Editing a minibinder against a Treponema PIN domain protein

The starting design is a 94-residue helical minibinder that rests mainly its third and fourth helices against a PIN domain-containing protein from Treponema.

Target: MKVLLDTNILVDFLAKRPVFFNNAQTIIKKCKDNEITGIVAVHTISTLFYILKKYIPAENVREIFCNLFEIIEIGSANKESILNALKNKTFPDFEDGLQYQCALEELVDCIITRNKKDFFGSKIPVYTPDEFLA

Starting binder: MSPEHRAEIDRLRRLLRKLREVAPPEKREIAQRLLDAADELDAADEDDEQVLDAIQIAANIVFGGGLNLDRFIDLANDIDPYVAAYAEVEREAQ

Structure prediction before any mutation:
Amino acid sequence: MKVLLDTNILVDFLAKRPVFFNNAQTIIKKCKDNEITGIVAVHTISTLFYILKKYIPAENVREIFCNLFEIIEIGSANKESILNALKNKTFPDFEDGLQYQCALEELVDCIITRNKKDFFGSKIPVYTPDEFLA
Amino acid sequence: MSPEHRAEIDRLRRLLRKLREVAPPEKREIAQRLLDAADELDAADEDDEQVLDAIQIAANIVFGGGLNLDRFIDLANDIDPYVAAYAEVEREAQ
């Protein structure tokens, strides 16, 4: 089973958000144990790194990300991916459109997100962590 | 700005103030820088989830249990300064 992980799932895990961490941790552990293939869109990684390096030594961010991406796969983007996301008016947020395009190109079985409304109109099944783990 | 996003920023600012109060000397400057960044989000009245998320991740990395991903994956509910402060903020919001 291949899933797109919305950025908020990755953030819930990395920030140890008390209400959301247990579900995020369970999902990441399923990826580590090869029960599912978890994919994140490449643009979220670049954005997170850029902001984090303002507060955390860049070598520490590199170490965390290198270790994380031994467990989670990264969906790449090319010109066609970006143009398709720009042309797709289903999603008001361009960055959610990029994640959706990644999910299409990687042929994922579903998208996991805390905020199903961000993917309203998706032709790919969209689940919250609770729904996915149920 | 939505009420939910404003509440998130308020919780983040409360969290960072508590972490600053307990920060050891070598972490006081970074604690203040994180709090300043959260105050800028509040003052800007913008819905910038990416910056808010990054500040929370950074706070966990600096004050939490470390950088070992295996600990994150298999972490028991050990109390560290970050988890303790976050739990306190959540109780105050109720």
């Amino acid at each position: 089973m291949k899933v797109l992980l919305d950025t908020n799932i990755l953030v819930d895990f990395l920030a140890k958000r008390p209400v959301f961490f247990n579900n995020a941790q369970t999902i990441i552990k399923k990826c580590k144990d090869n029960e599912i293939t978890g994919i994140v869109a490449v643009h979220t990684i670049s954005t997170l790194f850029y902001i984090l390096k303002k507060y955390i030594p860049a070598e520490n961010v590199r170490e965390i990300f290198c270790n994380l991406f031994e467990i989670i796969e990264i969906g790449s983007a090319n010109k066609e991916s970006i143009l398709n996301a720009l042309k797709n008016k289903t999603f008001p947020d361009f960055e959610d459109g990029l994640q959706y395009q990644c999910a299409l190109e990687e042929l994922v079985d579903c998208i996991i997100t805390r905020n199903k409304k961000d993917f309203f109109g998706s032709k790919i099944p969209v689940y919250t962590p609770d729904e996915f783990l149920a | 700005m939505s009420p939910e996003h404003r509440a998130e920023i308020d919780r983040l600012r409360r969290l960072l103030r508590k972490l600053r109060e307990v920060a050891p000397p070598e972490k006081r400057e970074i604690a203040q820088r994180l709090l300043d960044a959260a105050d800028e989000l509040d003052a800007a009245d913008e819905d910038d989830e990416q910056v808010l998320d990054a500040i929370q991740i950074a706070a966990n990395i600096v004050f939490g249990g470390g950088l070992n991903l295996d600990r994150f994956i298999d972490l028991a509910n050990d109390i560290d300064p970050y988890v303790a402060a976050y739990a306190e903020v959540e109780r105050e919001a109720q």

Residues belong to the binder unless labelled as the target's. On helix 3, Ile57 sits among target Val11, Leu14, Ala15 and Leu52. On helix 4, Leu69, Phe72 and Ile73 gather around target Phe13. Helix 2 leans on target Tyr55, and helix 5 covers target Ala15, Lys16 and Pro18. All structures and binding effects here are computed estimates, not measurements. The baseline is the best design so far.

1. Once Ile73Leu and Glu90Val are introduced, the predicted interaction weakens. Leu73 keeps the old packing around target Phe13, while position 90 on helix 5 gives up a glancing contact with target Val19. Elsewhere, Gln50 loses its hydrogen bond to target Glu95. Neither edit can be blamed alone.

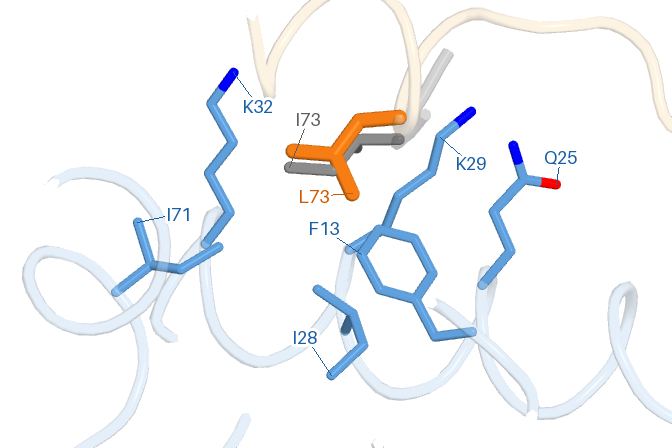
Ile73Leu near target Phe13, Gln25 and Lys32, with the old side chain gray, the new one orange and target residues blue. Here and below, any dashes link polar atoms that lie close in one sampled model; a bond that most other predictions lack is treated as absent in the text.

2. Tyr82Val vs. the baseline: predicted advantage to the baseline. From helix 5, Tyr82 rests on target Ala15 and hydrogen-bonds to its backbone. Valine makes no lasting contact, presumably because it lacks both the reach and the hydroxyl.

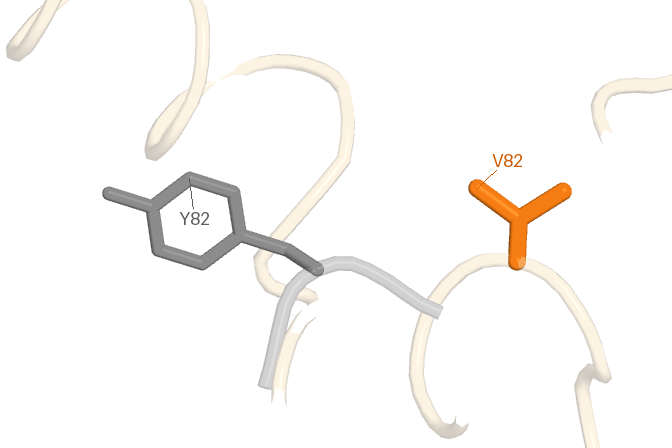
Tyr82Val, with the old binder laid onto the new pose.

3. When Ala54Gly and Asn60Ser enter helix 3, predicted binding improves. Gly54 only grazes target Ile51 and Leu52, where alanine packed, and Ser60 preserves the hydrogen bond to the backbone of target Leu14. Ala58, Phe72 and Leu75 gain packing against target Tyr55, Leu14 and Phe21, respectively, so the smaller residues may let the binder settle closer. Both edits join the baseline.

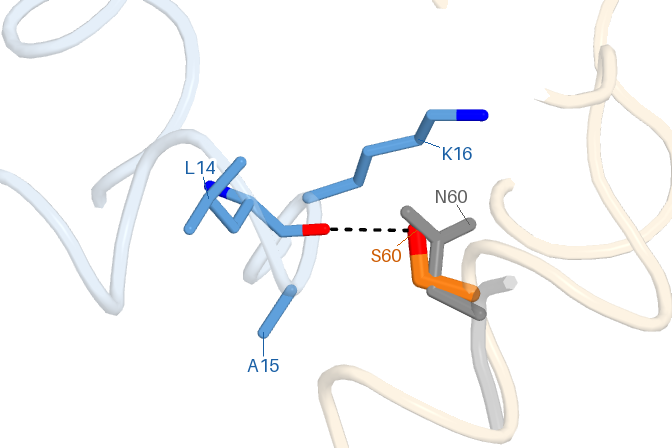
Asn60Ser beside target Leu14, Ala15 and Lys16.

4. With Gln50Arg and Ala58Phe in helix 3, the modelled interaction weakens. Arg50 turns the hydrogen bond with target Glu95 into a salt bridge, and Phe58 still meets target Tyr55 and Ile56. However, Ile30 and Ala37 lose target Tyr55, and Ile61 loses target Ile56. The added bulk may hold these neighbours away.

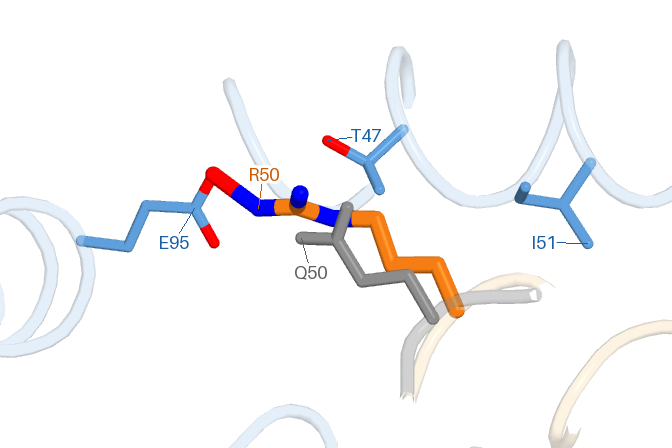
Gln50Arg with target Thr47, Ile51 and Glu95.

5. Ala87Leu vs. the baseline: a predicted tie. On helix 5, leucine packs against target Pro18, which alanine only brushes, but this extra contact appears to add little. Ala87 stays.

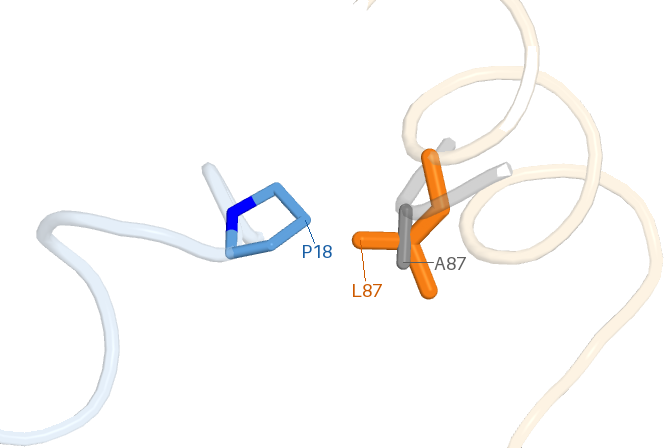
Ala87Leu next to target Pro18.

6. When Ile55Ser and Ile73Val are introduced, predicted binding declines sharply. In the baseline, Ile55 on helix 3 touches target Tyr55, and Ile73 lies against target Phe13, Ile28, Lys29 and Lys32. The mutant cannot be placed reliably, so its contacts are unknown. Removing nonpolar surface from two helices at once is a plausible cause.

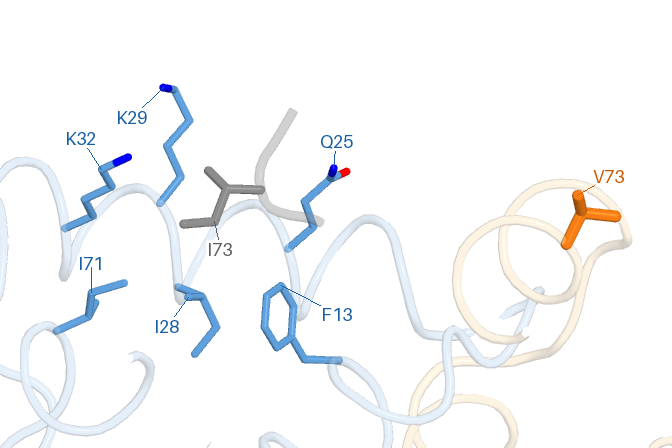
Ile73Val laid onto the earlier design's pose, near target Phe13, Ile28 and Lys32.

7. Once Asp80Trp is introduced, the computed interaction weakens. Asp80, in the loop before helix 5, forms a salt bridge with target Lys16. Tryptophan finds no steady partner, so the charge pair seems to be lost with little in return.

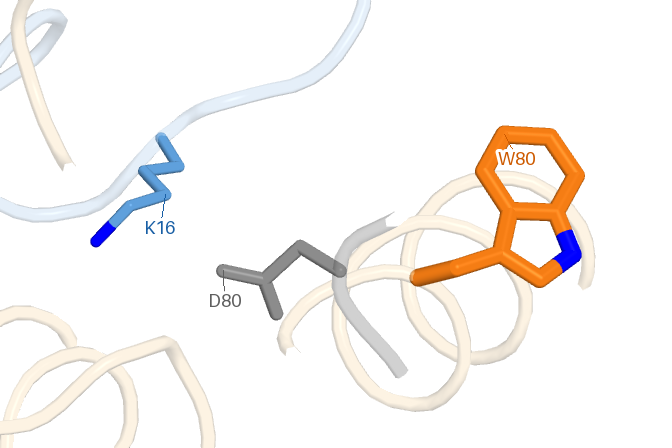
Asp80Trp with target Lys16.

8. Ile57Leu vs. the baseline: the prediction favors the baseline. Leucine keeps target Leu14 and Leu52 but loses target Val11 and Ala15. The two side chains are the same size, which suggests that this patch is sensitive to where the chain branches.

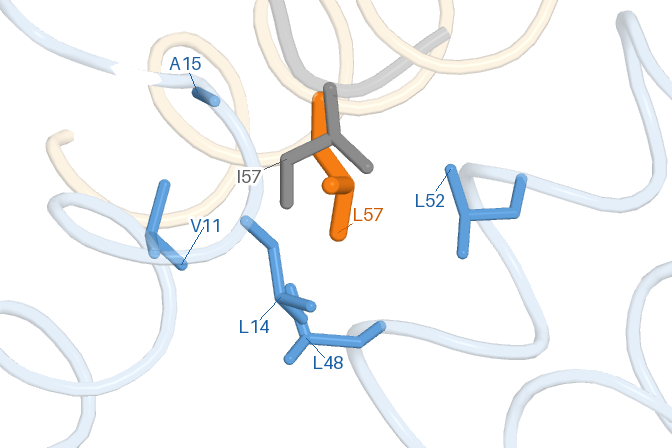
Ile57Leu among target Val11, Leu14, Ala15 and Leu52.

9. When Leu75Glu and Asn77His enter the loop after helix 4, predicted binding holds steady. Glu75 gives up packing on target Lys16 and Phe21 but keeps its backbone hydrogen bond to target Gln25. His77 stays against target Phe21 without asparagine's hydrogen bond to target Asn22. The loop appears tolerant, and neither edit is kept.

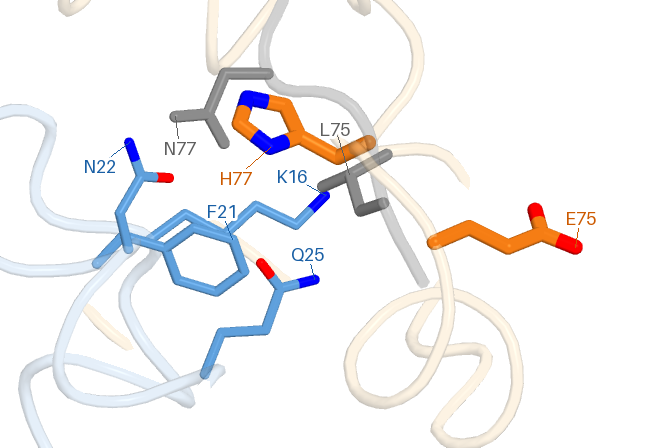
Leu75Glu and Asn77His near target Lys16, Phe21, Asn22 and Gln25.

10. Once Asp53Phe is placed in helix 3, the interaction is expected to weaken. The ring keeps target Val11 and adds target Thr7, but the salt bridge to target Arg17 disappears, as does Gln56's hydrogen bond to that arginine. The new packing apparently cannot compensate, even with Glu8 now pairing with target Arg17.

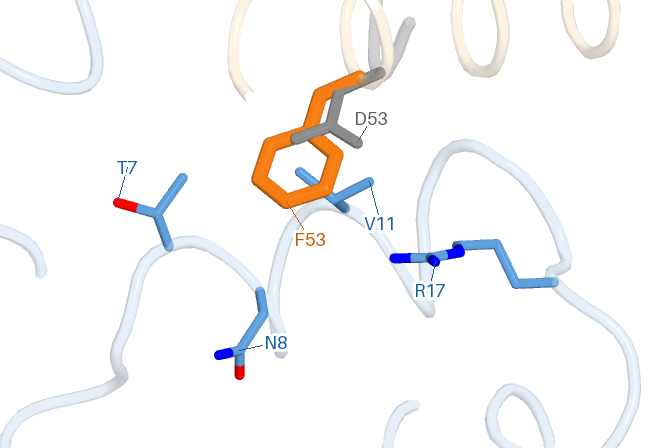
Asp53Phe with target Thr7, Val11 and Arg17.

11. Leu34Ile vs. the baseline: computed advantage to the baseline. Leu34 reaches from helix 2 to target Tyr55, whereas isoleucine holds no stable contact. Branching closer to the backbone probably leaves it short of the ring. Tyr82 also loses its hydrogen bond to target Ala15.

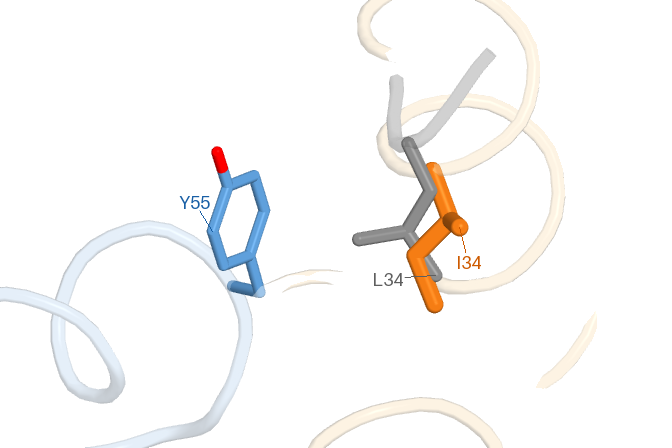
Leu34Ile and target Tyr55.

12. When Leu34Val and Leu69Met are introduced, modelled binding declines. Val34 scarcely reaches target Tyr55, and Met69 keeps target Phe13 and Leu68 but loses target Asn67. This fits a need for leucine's reach at position 34, although the methionine may share the cost.

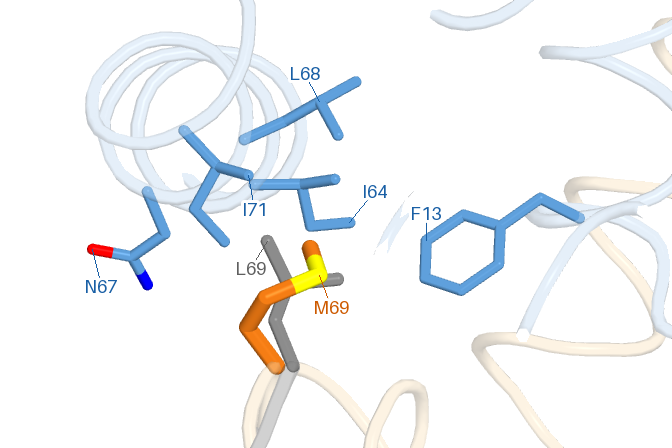
Leu69Met near target Phe13, Asn67 and Leu68.

13. Once Ile55Val is introduced, the predicted interaction is essentially unchanged. Valine still packs against target Tyr55, so a smaller nonpolar side chain seems sufficient here. The baseline keeps Ile55.

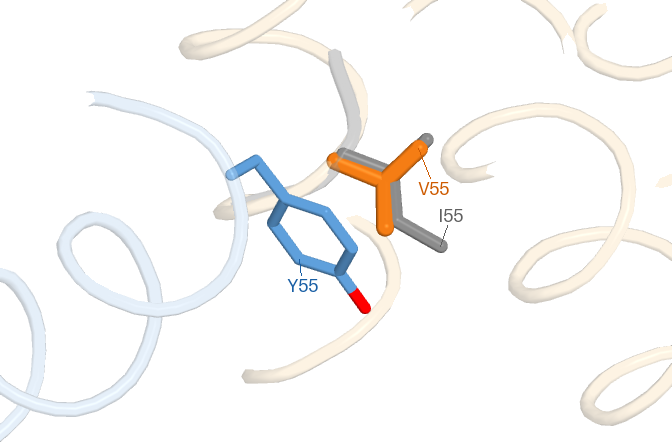
Ile55Val beside target Tyr55.

14. Ile57Glu vs. the baseline: a large predicted advantage to the baseline. No trustworthy arrangement of the complex emerges. Isoleucine's partners here are all nonpolar, and burying a carboxylate among them would likely strip away its water without supplying a countercharge.

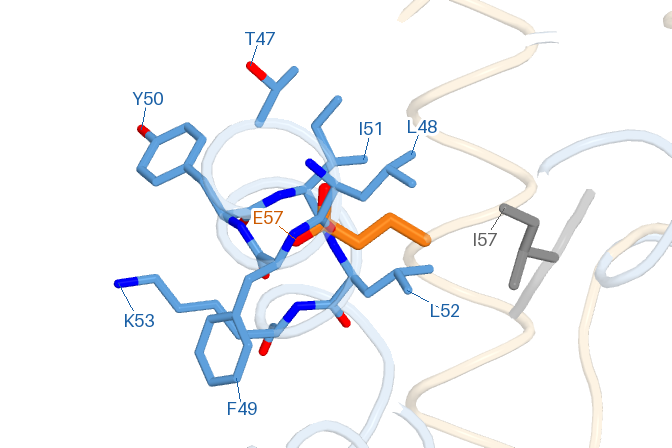
Ile57Glu laid onto the earlier design's pose, with target Leu48, Ile51 and Leu52.

15. When Ser60Phe and Leu75His are introduced, computed binding falls steeply. Phe60 lies against target Ala15 and Lys16 but cannot make serine's hydrogen bond to the backbone of target Leu14. His75 loses hold of target Lys16, Phe21 and Gln25. Since position 75 accepts glutamate in mutant 9, the bulky ring at 60 is the likelier cause, though it is not tested alone.

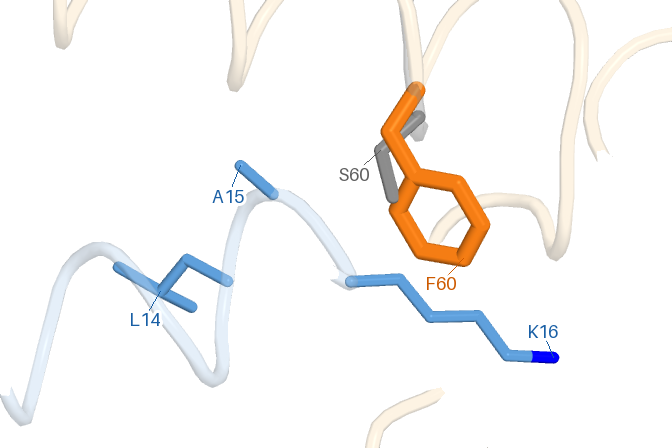
Ser60Phe beside target Leu14, Ala15 and Lys16.

16. Once Leu67Thr is introduced, the predicted interaction strengthens. In the loop between helices 3 and 4, threonine retains leucine's contacts with target Asn60 and Ile64, and adds packing and a hydrogen bond with target Glu63. A small side chain bearing both a methyl and a hydroxyl probably suits this partly polar surface. The edit joins the baseline.

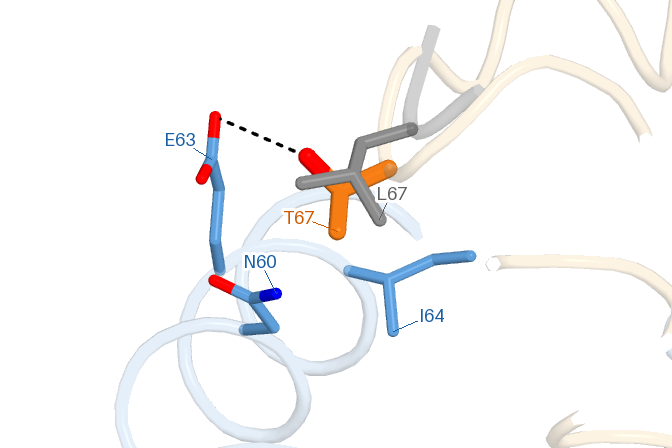
Leu67Thr with target Asn60, Glu63 and Ile64.

The best design carries Ala54Gly, Asn60Ser and Leu67Thr. It is predicted to bind far better than the start, and its interface is modelled with confidence.

Final binder: MSPEHRAEIDRLRRLLRKLREVAPPEKREIAQRLLDAADELDAADEDDEQVLDGIQIAASIVFGGGTNLDRFIDLANDIDPYVAAYAEVEREAQ

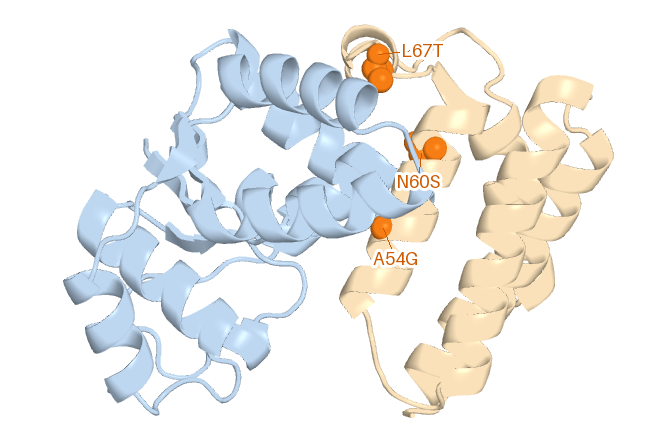
The final complex, with the target pale blue, the binder pale orange and side chains that differ from the start as orange spheres.

The predictions favor a closely fitted nonpolar core. Position 57 does best as isoleucine against target Val11, Leu14, Ala15 and Leu52. Target Tyr55 is served by leucine at 34 and either isoleucine or valine at 55. Leu69, Phe72 and Ile73 cover target Phe13, although none is tested in isolation.

Around that core, they favor specific polar partners: Asp53 for target Arg17, Asp80 for target Lys16, Tyr82 for the backbone of target Ala15, and Thr67 for target Glu63. Small residues at 54 and 60 help as a pair, with Ser60 hydrogen-bonding to the backbone of target Leu14. The predictions argue against a charge like glutamate's at 57, altered branching at 34 or 57, and aromatic rings in place of the salt-bridging aspartates. Less certainly, because the evidence comes from paired edits, they also disfavor bulk at 58 or 60 and trimming 55 and 73 together.